# Mutating a nanobody against a Sel1 repeat protein

A helix-borne phenylalanine offers an aromatic surface in a site otherwise rich in charged and polar side chains. The site belongs to a Sel1 repeat family protein from Pseudomonadota, and the binder designed against it is a 118-residue nanobody. All structures and binding effects described here are computed predictions, not experimental findings.

The target sequence, possibly one domain of a larger protein: MLAFALLAATTAIASADSVSRGSAAFHRGFYARAARELSPPAERGNAKALGLLGFMYEHGFGVPQAYDAAADLYCRGAEQGDPFAQAMLGLMYDKGHGVPEDFVLAYKWLNLAAARAGGREREAYLRFRDAVASKLSRNEIAAGQQFALGWVPGRPVLEPRPTGK

The starting nanobody: EVQLVESGGGLVQAGGSLRLSCAASGFTFSYYKMGWYRQAPGKQRVVVASINSYGITDYPDSVKGRFTISRDNAKNTVYLQMNSLKPEDTAVYYCAKREGGSPDFAHWGQGTQVTVSS

Backbone model:
């Protein structure tokens, strides 16, 4: 009992420390350090680390820029319901970066992100969603809303499009 | 190279029907929103039907209920079924592909003439 509880507590503390250190390093412009601190918790599936490391790959902060790596990291964070990762994945679909362009999926993910975000983040995600909506018909917006309503945490993010090959 | 080849146009009496076809090549057809434009003499091109990669369709009020767009991704083909045709539907009809990164259609074929007589 005690040994198990101590191991669980130590693991949780180390993970939180590493994510906090990585986030702080990123905001101070220490990008190589941020990547080192964020990589282990991202490998273990920490949603915040996945989202921030994804952002670093998207823009080439402390790592070589790579859209495919960014999209994969965002997708893994978005599956857990992390609003930042969901919003960034939505923007990747809007731009066709690391994933094929898909404005309906962009709308879905931005809508989910806004639902869980607050404050300035929510306002930004609503603006992104509304900008994507301007590229969609009313029927396509309705489809994006239905996709968002049907989303379940932990389900594979990249469901097959109804596009054949 | 993107190629869109329209066919199926012709002369038809008012109230009649035509089915237009568009054979597409040079891109991954199933990924892209497709549409039909028409251009009457002296008029601007206008969209009369669109269908996205999920099969979601849209029409302007002027043709809604009379025109039906569809796609066959296995054959890389988009269709326009035109029923209850009116003289006002007389135009050159163009198949179109949406360009990536833009809400607008950017590529279109040579067009096929549809003429509806009184």
């Amino acid at each position: 009992m005690l040994a198990f509880a101590l191991l669980a507590a130590t693991t949780a503390i180390a993970s939180a420390d590493s994510v906090s250190r990585g986030s702080a390093a990123f905001h101070r412009g220490f990008y190589a350090r941020a990547a080192r601190e964020l990589s282990p918790p991202a490998e273990r599936g920490n949603a915040k680390a996945l989202g921030l490391l994804g952002f670093m790959y998207e823009h080439g902060f402390g790592v070589p820029q790579a859209y495919d790596a960014a999209a994969d990291l965002y997708c893994r964070g978005a599956e857990q319901g992390d609003p930042f990762a969901q919003a960034m994945l939505g923007l990747m679909y809007d731009k066709g970066h690391g994933v094929p362009e898909d404005f309906v999926l962009a709308y879905k993910w931005l809508n989910l992100a806004a639902a869980r975000a607050g404050g300035r983040e929510r306002e930004a995600y609503l603006r992104f969603r509304d900008a994507v909506a301007s590229k969609l018909s009313r029927n396509e917006i309705a489809a994006g809303q239905q996709f968002a309503l049907g989303w379940v945490p932990g389900r594979p993010v990249l469901e097959p499009r109804p596009t054949g090959k | 190279e993107v190629q869109l080849v329209e066919s199926g146009g012709g002369l038809v009496q008012a109230g009649g029907s035509l089915r237009l076809s568009c054979a597409a090549s040079g891109f991954t057809f199933s990924y892209y929103k497709m549409g039909w434009y028409r251009q009457a003499p002296g008029k601007q091109r206008v969209v009369v039907a669109s269908i996205n990669s999920y099969g979601i369709t849209d029409y302007p009020d002027s043709v809604k209920g009379r025109f039906t767009i569809s796609r066959d991704n296995a054959k890389n083909t988009v269709y326009l079924q035109m029923n209850s045709l009116k003289p006002e539907d007389t135009a050159v009809y163009y198949c179109a592909k949406r360009e990536g990164g833009s809400p607008d259609f950017a590529h279109w074929g040579q067009g096929t003439q549809v003429t509806v007589s009184s």

Residues are numbered sequentially along each chain, not by an antibody scheme. Each variant is built on the running best and compared with it.

## 1. R98V and G101T

Problem: In the binder's CDR3, R98 rests against target F103, and G101 makes a backbone hydrogen bond to target E101. What do R98V and G101T do?

Solution: The calculation disfavors the pair and finds no reliable binding pose. Valine may be too short to reach F103, or threonine may restrict a backbone that needs glycine's freedom. The start remains the running best.

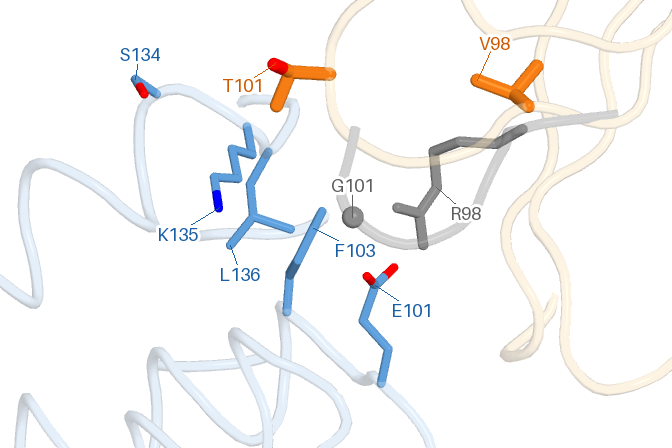
R98V and G101T are overlaid on the earlier pose near target E101, F103 and K135, with old side chains gray, new ones orange and target residues blue. Each close-up shows one of several predicted models, with close polar atoms joined by dashes; the text counts only contacts that most of the models share.

## 2. Y54R and G100N

Problem: Binder Y54, in CDR2, hydrogen-bonds to target D102 and packs against it and target V104, F147 and P162. Binder G100 only grazes target E101. How do Y54R and G100N fare?

Solution: They are predicted to weaken binding, and the nanobody's placement becomes uncertain. Arginine could in principle pair with D102, but probably replaces the ring's hydrophobic packing poorly. G100N may also contribute.

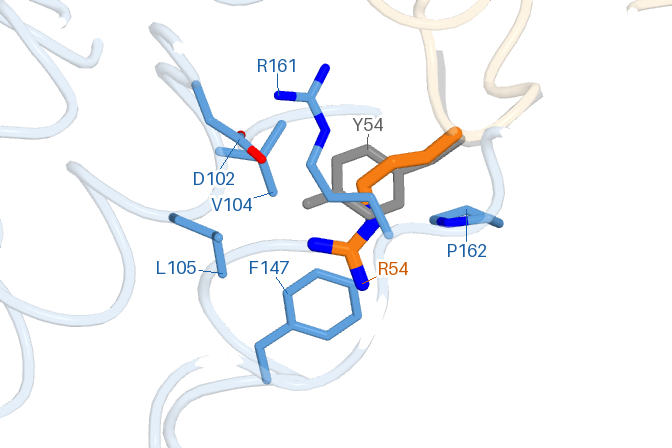
Y54R is overlaid on the earlier pose among target D102, V104, F147 and R161.

## 3. Y54F and I56V

Problem: Y54F removes the binder hydroxyl near target D102, while I56V shortens a CDR2 side chain lying against target N139 and E140. Do such small trims matter?

Solution: This variant is disfavored by the calculation and has no dependable pose. Phenylalanine keeps the ring, so the cost may come from the missing hydrogen bond, reduced packing at position 56, or both.

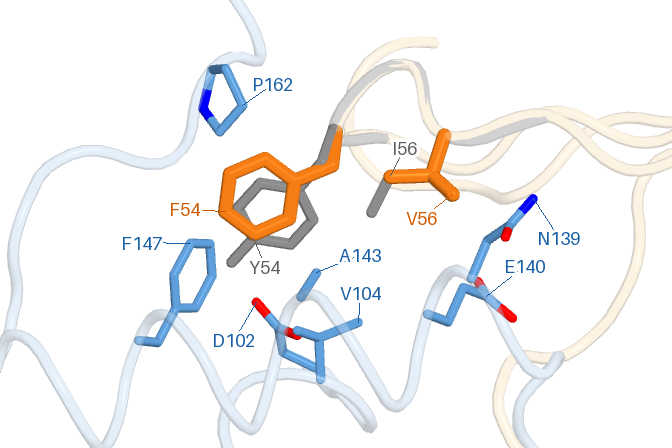
Y54F and I56V appear on the earlier pose with target D102, F147, N139 and E140.

## 4. S30G and D58S

Problem: Binder S30, in CDR1, hydrogen-bonds to the backbone of target T163. Binder D58 hydrogen-bonds to target S137 and N139, close to the like charge of target E140. What follows from S30G and D58S?

Solution: Predicted binding weakens, and no clear pose emerges. Any relief of charge repulsion is perhaps outweighed by lost hydrogen bonds, since glycine has no hydroxyl and serine reaches less far than aspartate.

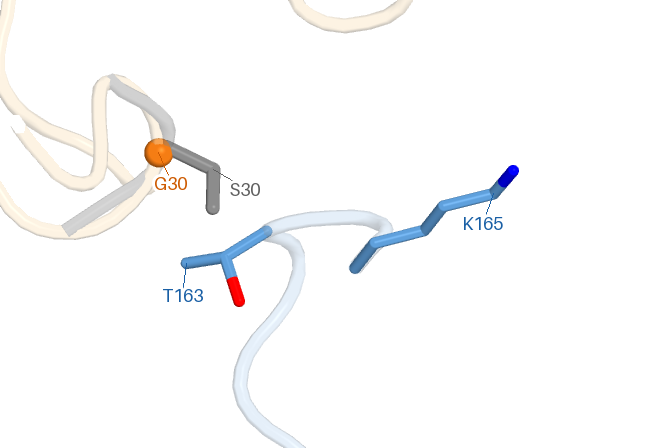
S30G is placed on the earlier pose beside target T163 and K165.

## 5. Y54K

Problem: Binder Y54 touches both the acidic D102 and the hydrophobic V104 and F147 of the target. What does Y54K do on its own?

Solution: The calculation disfavors it and cannot place the nanobody with confidence. Here the loss belongs to position 54 alone, suggesting that a flexible positive side chain is no substitute for a ring and hydroxyl.

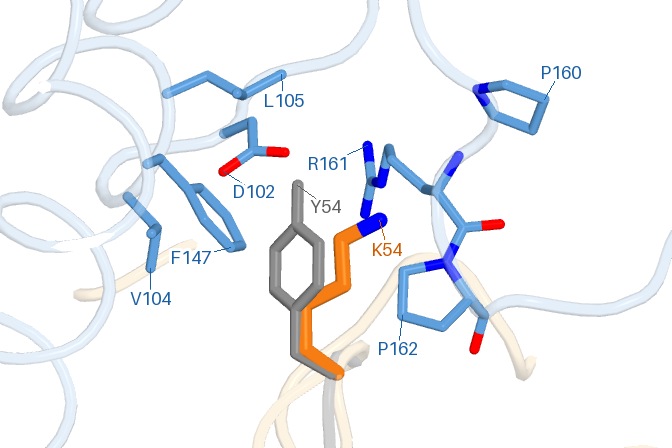
Y54K is overlaid on the earlier pose near target D102, V104, F147 and P162.

## 6. S30T and S102V

Problem: Binder S30 bonds to the target backbone at T163, and binder S102 brushes target F103. What happens when S30T and S102V add branched side chains?

Solution: Binding is predicted to weaken, with no trustworthy pose to inspect. Branching next to the backbone may disturb either loop, though the contacts do not establish a cause.

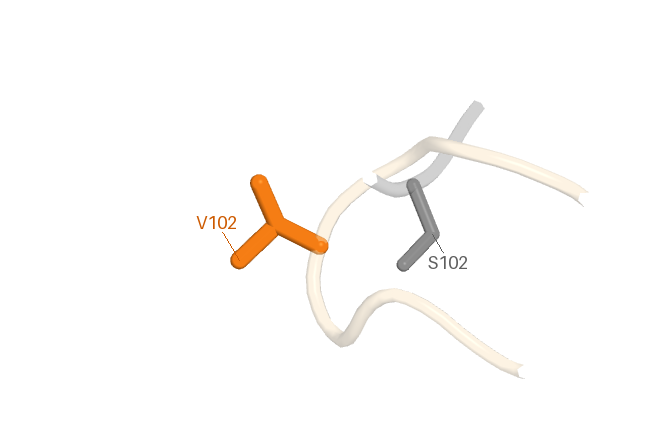
S102V appears on the earlier pose, with no target residue close enough to draw.

## 7. S53N and E99K

Problem: In the binder, CDR2's S53 hydrogen-bonds to target R161, while CDR3's E99 has no steady partner. How do S53N and E99K change things?

Solution: The calculation strongly favors this variant, which becomes the running best. N53 hydrogen-bonds to target D102 instead of R161, K99 lightly touches target E101, and binder D58 gains packing against target N139. The new bond may anchor CDR2, and reversing a negative charge plausibly suits this acidic surface. Neither mutation can be credited separately.

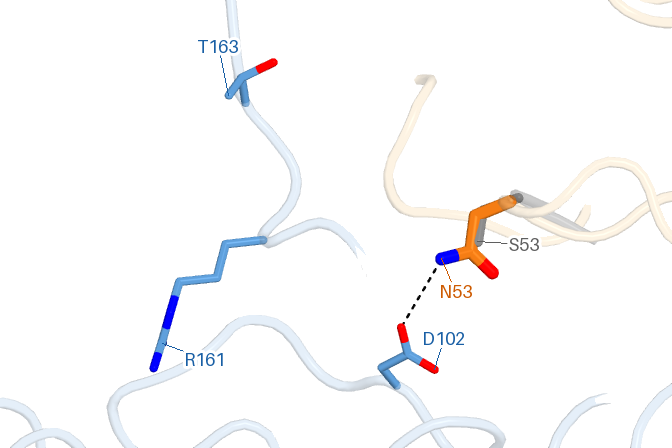
S53N is shown with target D102, R161 and T163.

## 8. G100D and P103Q

Problem: Binder G100 skims target E101, and binder P103 leans on target K135. What is the effect of G100D with P103Q?

Solution: Together they are predicted to strengthen binding, and both join the running best. Q103 keeps the packing against K135, while D100 puts a negative charge near the already negative E101. These contacts do not explain the gain.

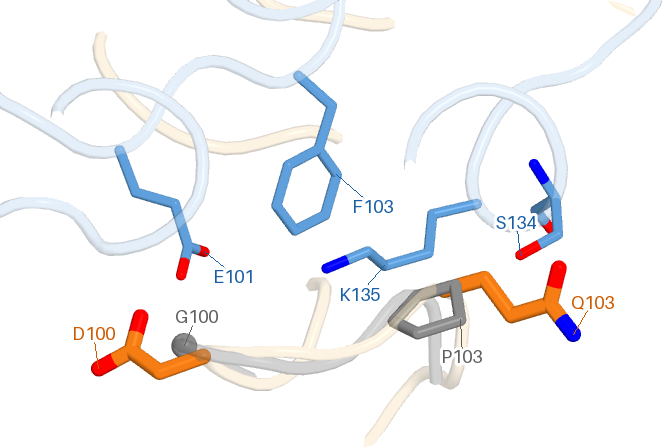
G100D and P103Q are shown near target E101, F103 and K135.

## 9. Y54V and G101Q

Problem: Binder Y54 still meets target D102, V104 and F147, and binder G101 keeps its backbone bond to target E101. Where do Y54V and G101Q lead?

Solution: Predicted binding is much weaker, and the pose is unresolved. Valine is hydrophobic but lacks tyrosine's reach and hydroxyl, and glutamine may strain CDR3.

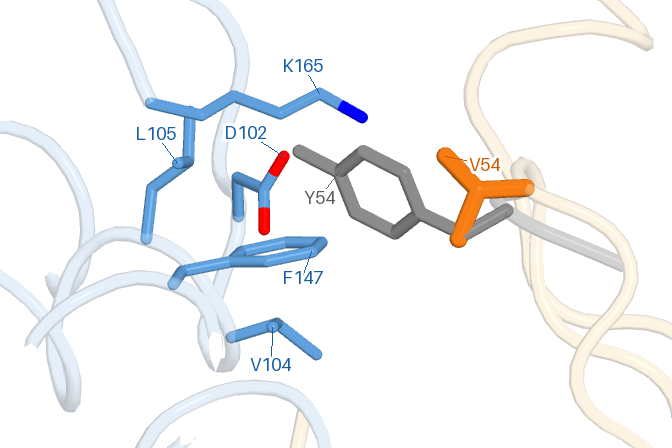
Y54V is set on the earlier pose beside target D102, V104 and F147.

## 10. Q103P

Problem: Binder Q103 lies against target K135. What happens if Q103P restores the proline while binder D100 stays?

Solution: The reversal is favored by the calculation and becomes the running best. Proline also packs against K135, perhaps fitting better because it is compact. Only G100D now separates this design from variant 7, so the advance over that variant belongs to the aspartate.

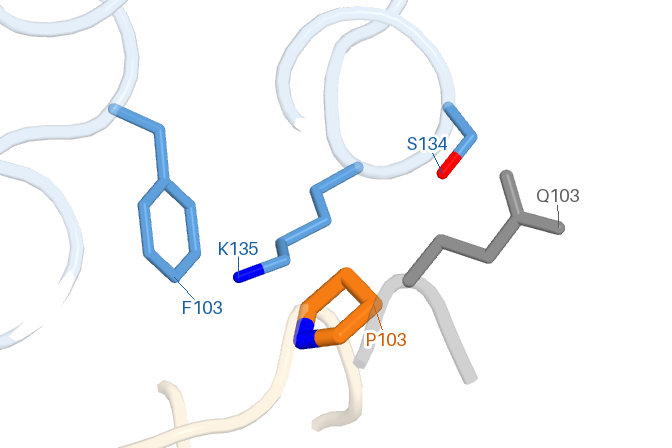
Q103P is shown beside target F103, S134 and K135.

## 11. K99R

Problem: Binder K99 makes only glancing contact with target E101. Does K99R, which keeps the positive charge, make a difference?

Solution: It is predicted to weaken binding, so lysine stays. Arginine touches E101 just as lightly, leaving the loss unexplained by contacts. Charge alone apparently does not define this position.

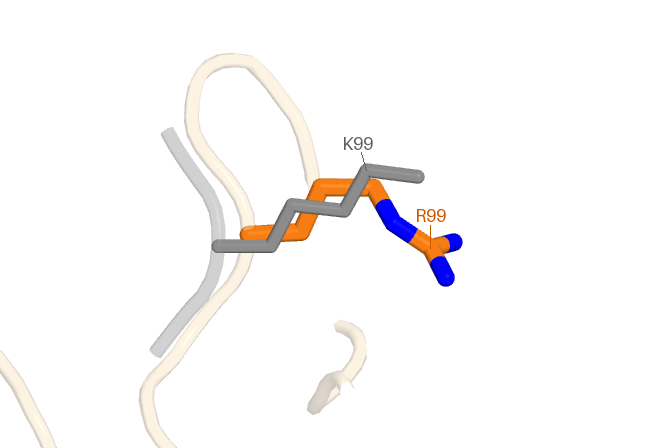
K99R is shown with no target residue near enough to draw.

## 12. T57S and R98Y

Problem: Binder T57 makes a backbone hydrogen bond to target N139. In the running best, binder R98 forms a salt bridge with target E101 and packs against target F103. What do T57S and R98Y bring?

Solution: The calculation strongly disfavors them. S57 keeps the backbone bond, but Y98 has no steady target contact. Binder G101 also loses its bond to E101, and binder P103 its packing on target K135. This pattern suggests that arginine holds CDR3 in place, although T57S cannot be cleared.

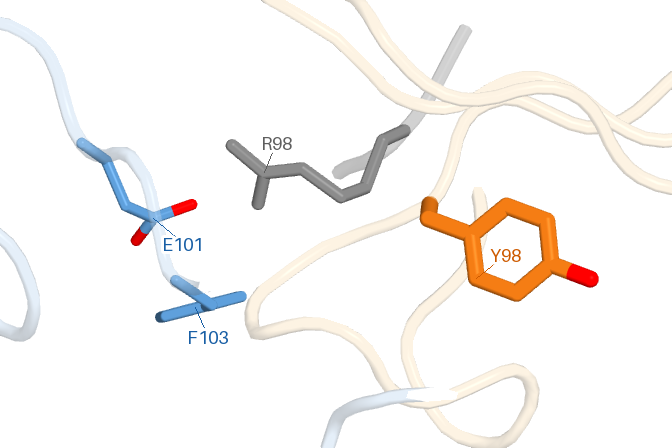
R98Y is shown with target E101 and F103.

## 13. N52F

Problem: Binder N52, in CDR2, hydrogen-bonds to target E140 and packs against it. How does the interface respond to N52F?

Solution: Predicted binding weakens sharply, and no convincing pose remains. Phenylalanine cannot supply the side-chain hydrogen bond, and its nonpolar bulk probably crowds a carboxylate that prefers polar company.

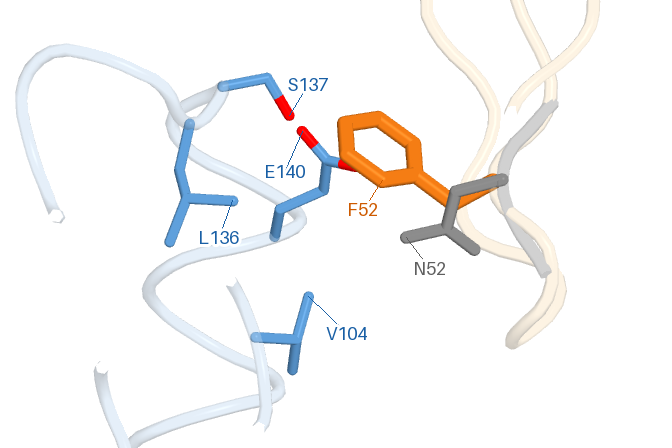
N52F is overlaid on the earlier pose near target V104, L136, S137 and E140.

## 14. P103S

Problem: Binder P103 sets its ring against target K135. What changes with P103S?

Solution: Predicted binding is about the same, and the running best keeps proline. Serine also packs against K135, so the ring seems dispensable. Given the glutamine result, small size may matter more than rigidity.

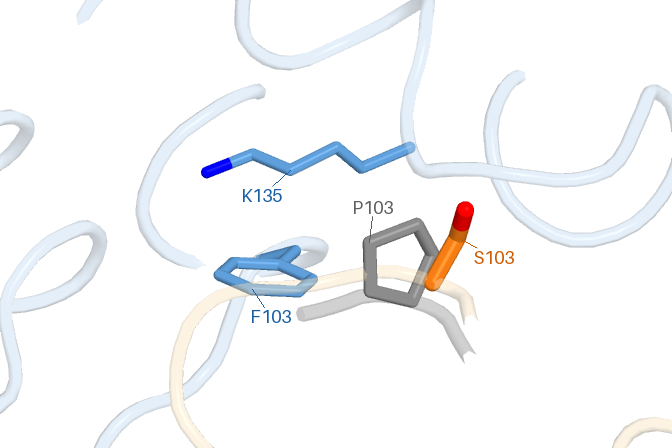
P103S is shown beside target F103 and K135.

## 15. K33R and S102T

Problem: Binder K33, in CDR1, forms a salt bridge with target E140, and binder S102 just reaches target F103. How are K33R and S102T received?

Solution: The pair is heavily disfavored by the calculation. Yet R33 keeps the salt bridge and adds a hydrogen bond to the backbone of target K135, T102 still brushes F103, and binder D58 no longer sits close to E140. The contacts offer no explanation, a reminder that an extra bond need not improve a design.

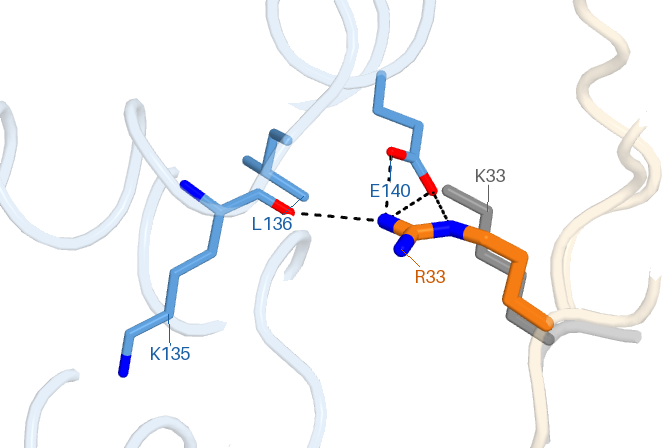
K33R is shown with target K135, L136 and E140.

## 16. Y54G and S102D

Problem: Y54G removes the binder side chain spanning target D102, V104 and F147, while S102D adds a charge at the edge of target F103. What is the result?

Solution: Binding is predicted to weaken greatly, with no reliable pose. Glycine presumably leaves the hydrophobic patch uncovered, and the aspartate may carry a cost of its own.

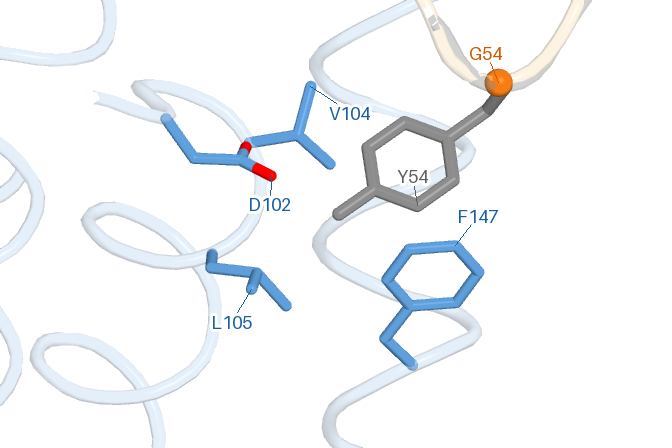
Y54G appears on the earlier pose with target D102, V104, L105 and F147.

## 17. Y31D and Y54K

Problem: Binder Y31 rests on target P100, and binder Y54 on target D102, V104 and F147. What if Y31D and Y54K exchange both rings for charges?

Solution: This variant is strongly disfavored, and the calculation settles on no firm pose. Y54K is unfavorable alone in variant 5, and losing the ring against P100 may add to the penalty.

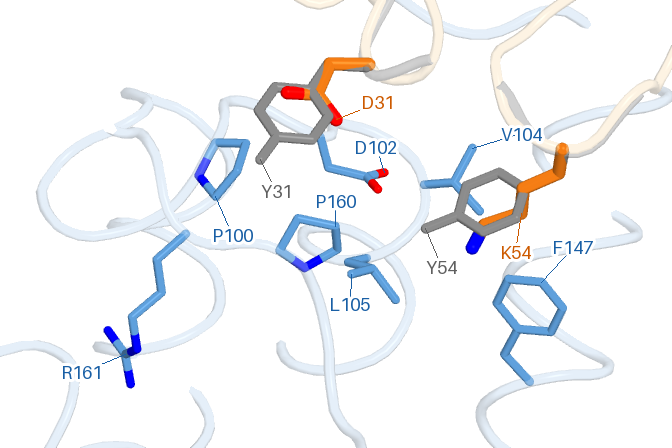
Y31D and Y54K are overlaid on the earlier pose near target P100, D102, V104 and F147.

## 18. Y54T and S102F

Problem: Y54T puts a short hydroxyl-bearing side chain where the binder meets target D102, V104 and F147. S102F puts a ring where serine grazes target F103. How does this combination fare?

Solution: Predicted binding drops steeply, leaving the pose uncertain. Threonine probably cannot span tyrosine's contacts, and the added phenylalanine either fails to compensate or does further harm.

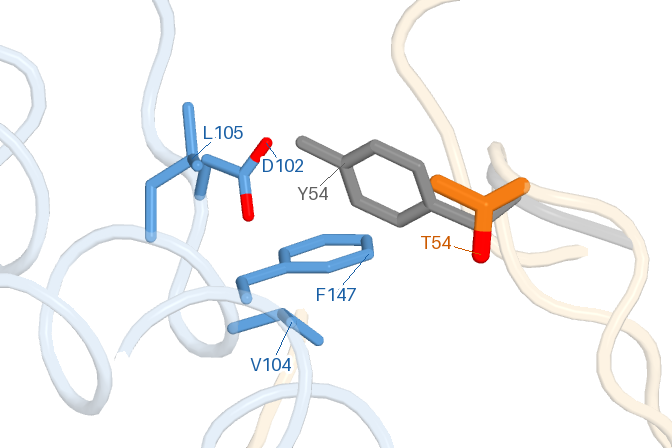
Y54T is placed on the earlier pose beside target D102, V104, L105 and F147.

## What this target wants from a binder

The overall best is variant 10, which carries S53N, E99K and G100D. The calculation favors it strongly over the start and models its interface with confidence.

Its sequence: EVQLVESGGGLVQAGGSLRLSCAASGFTFSYYKMGWYRQAPGKQRVVVASINNYGITDYPDSVKGRFTISRDNAKNTVYLQMNSLKPEDTAVYYCAKRKDGSPDFAHWGQGTQVTVSS

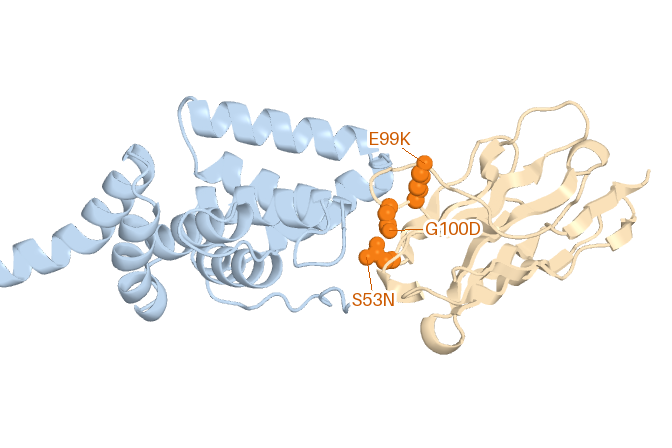
The final complex shows the target in pale blue and the binder in pale orange, with side chains that differ from the start as orange spheres.

In CDR2, the predictions favor tyrosine at binder position 54, with a ring for target V104 and F147 and a hydroxyl for target D102, which binder N53 also engages. Target E140 is served by binder K33 and the small, polar N52. Binder I56, T57 and D58 gather around target N139, and binder Y31 covers target P100. Most of these positions change only in pairs, so their individual weights are uncertain.

In CDR3, the favored design sets R98 against target E101 and F103, with G101 adding a backbone bond. The calculation prefers lysine to arginine at binder position 99, aspartate to glycine at 100 despite the nearby like charge, and a compact proline or serine at 103.

The predictions argue against replacing Y54, since every variant that does so loses ground, and against a bulky nonpolar ring at binder position 52. They also counsel caution with conservative swaps, as neither variant that turns a lysine into arginine is favored.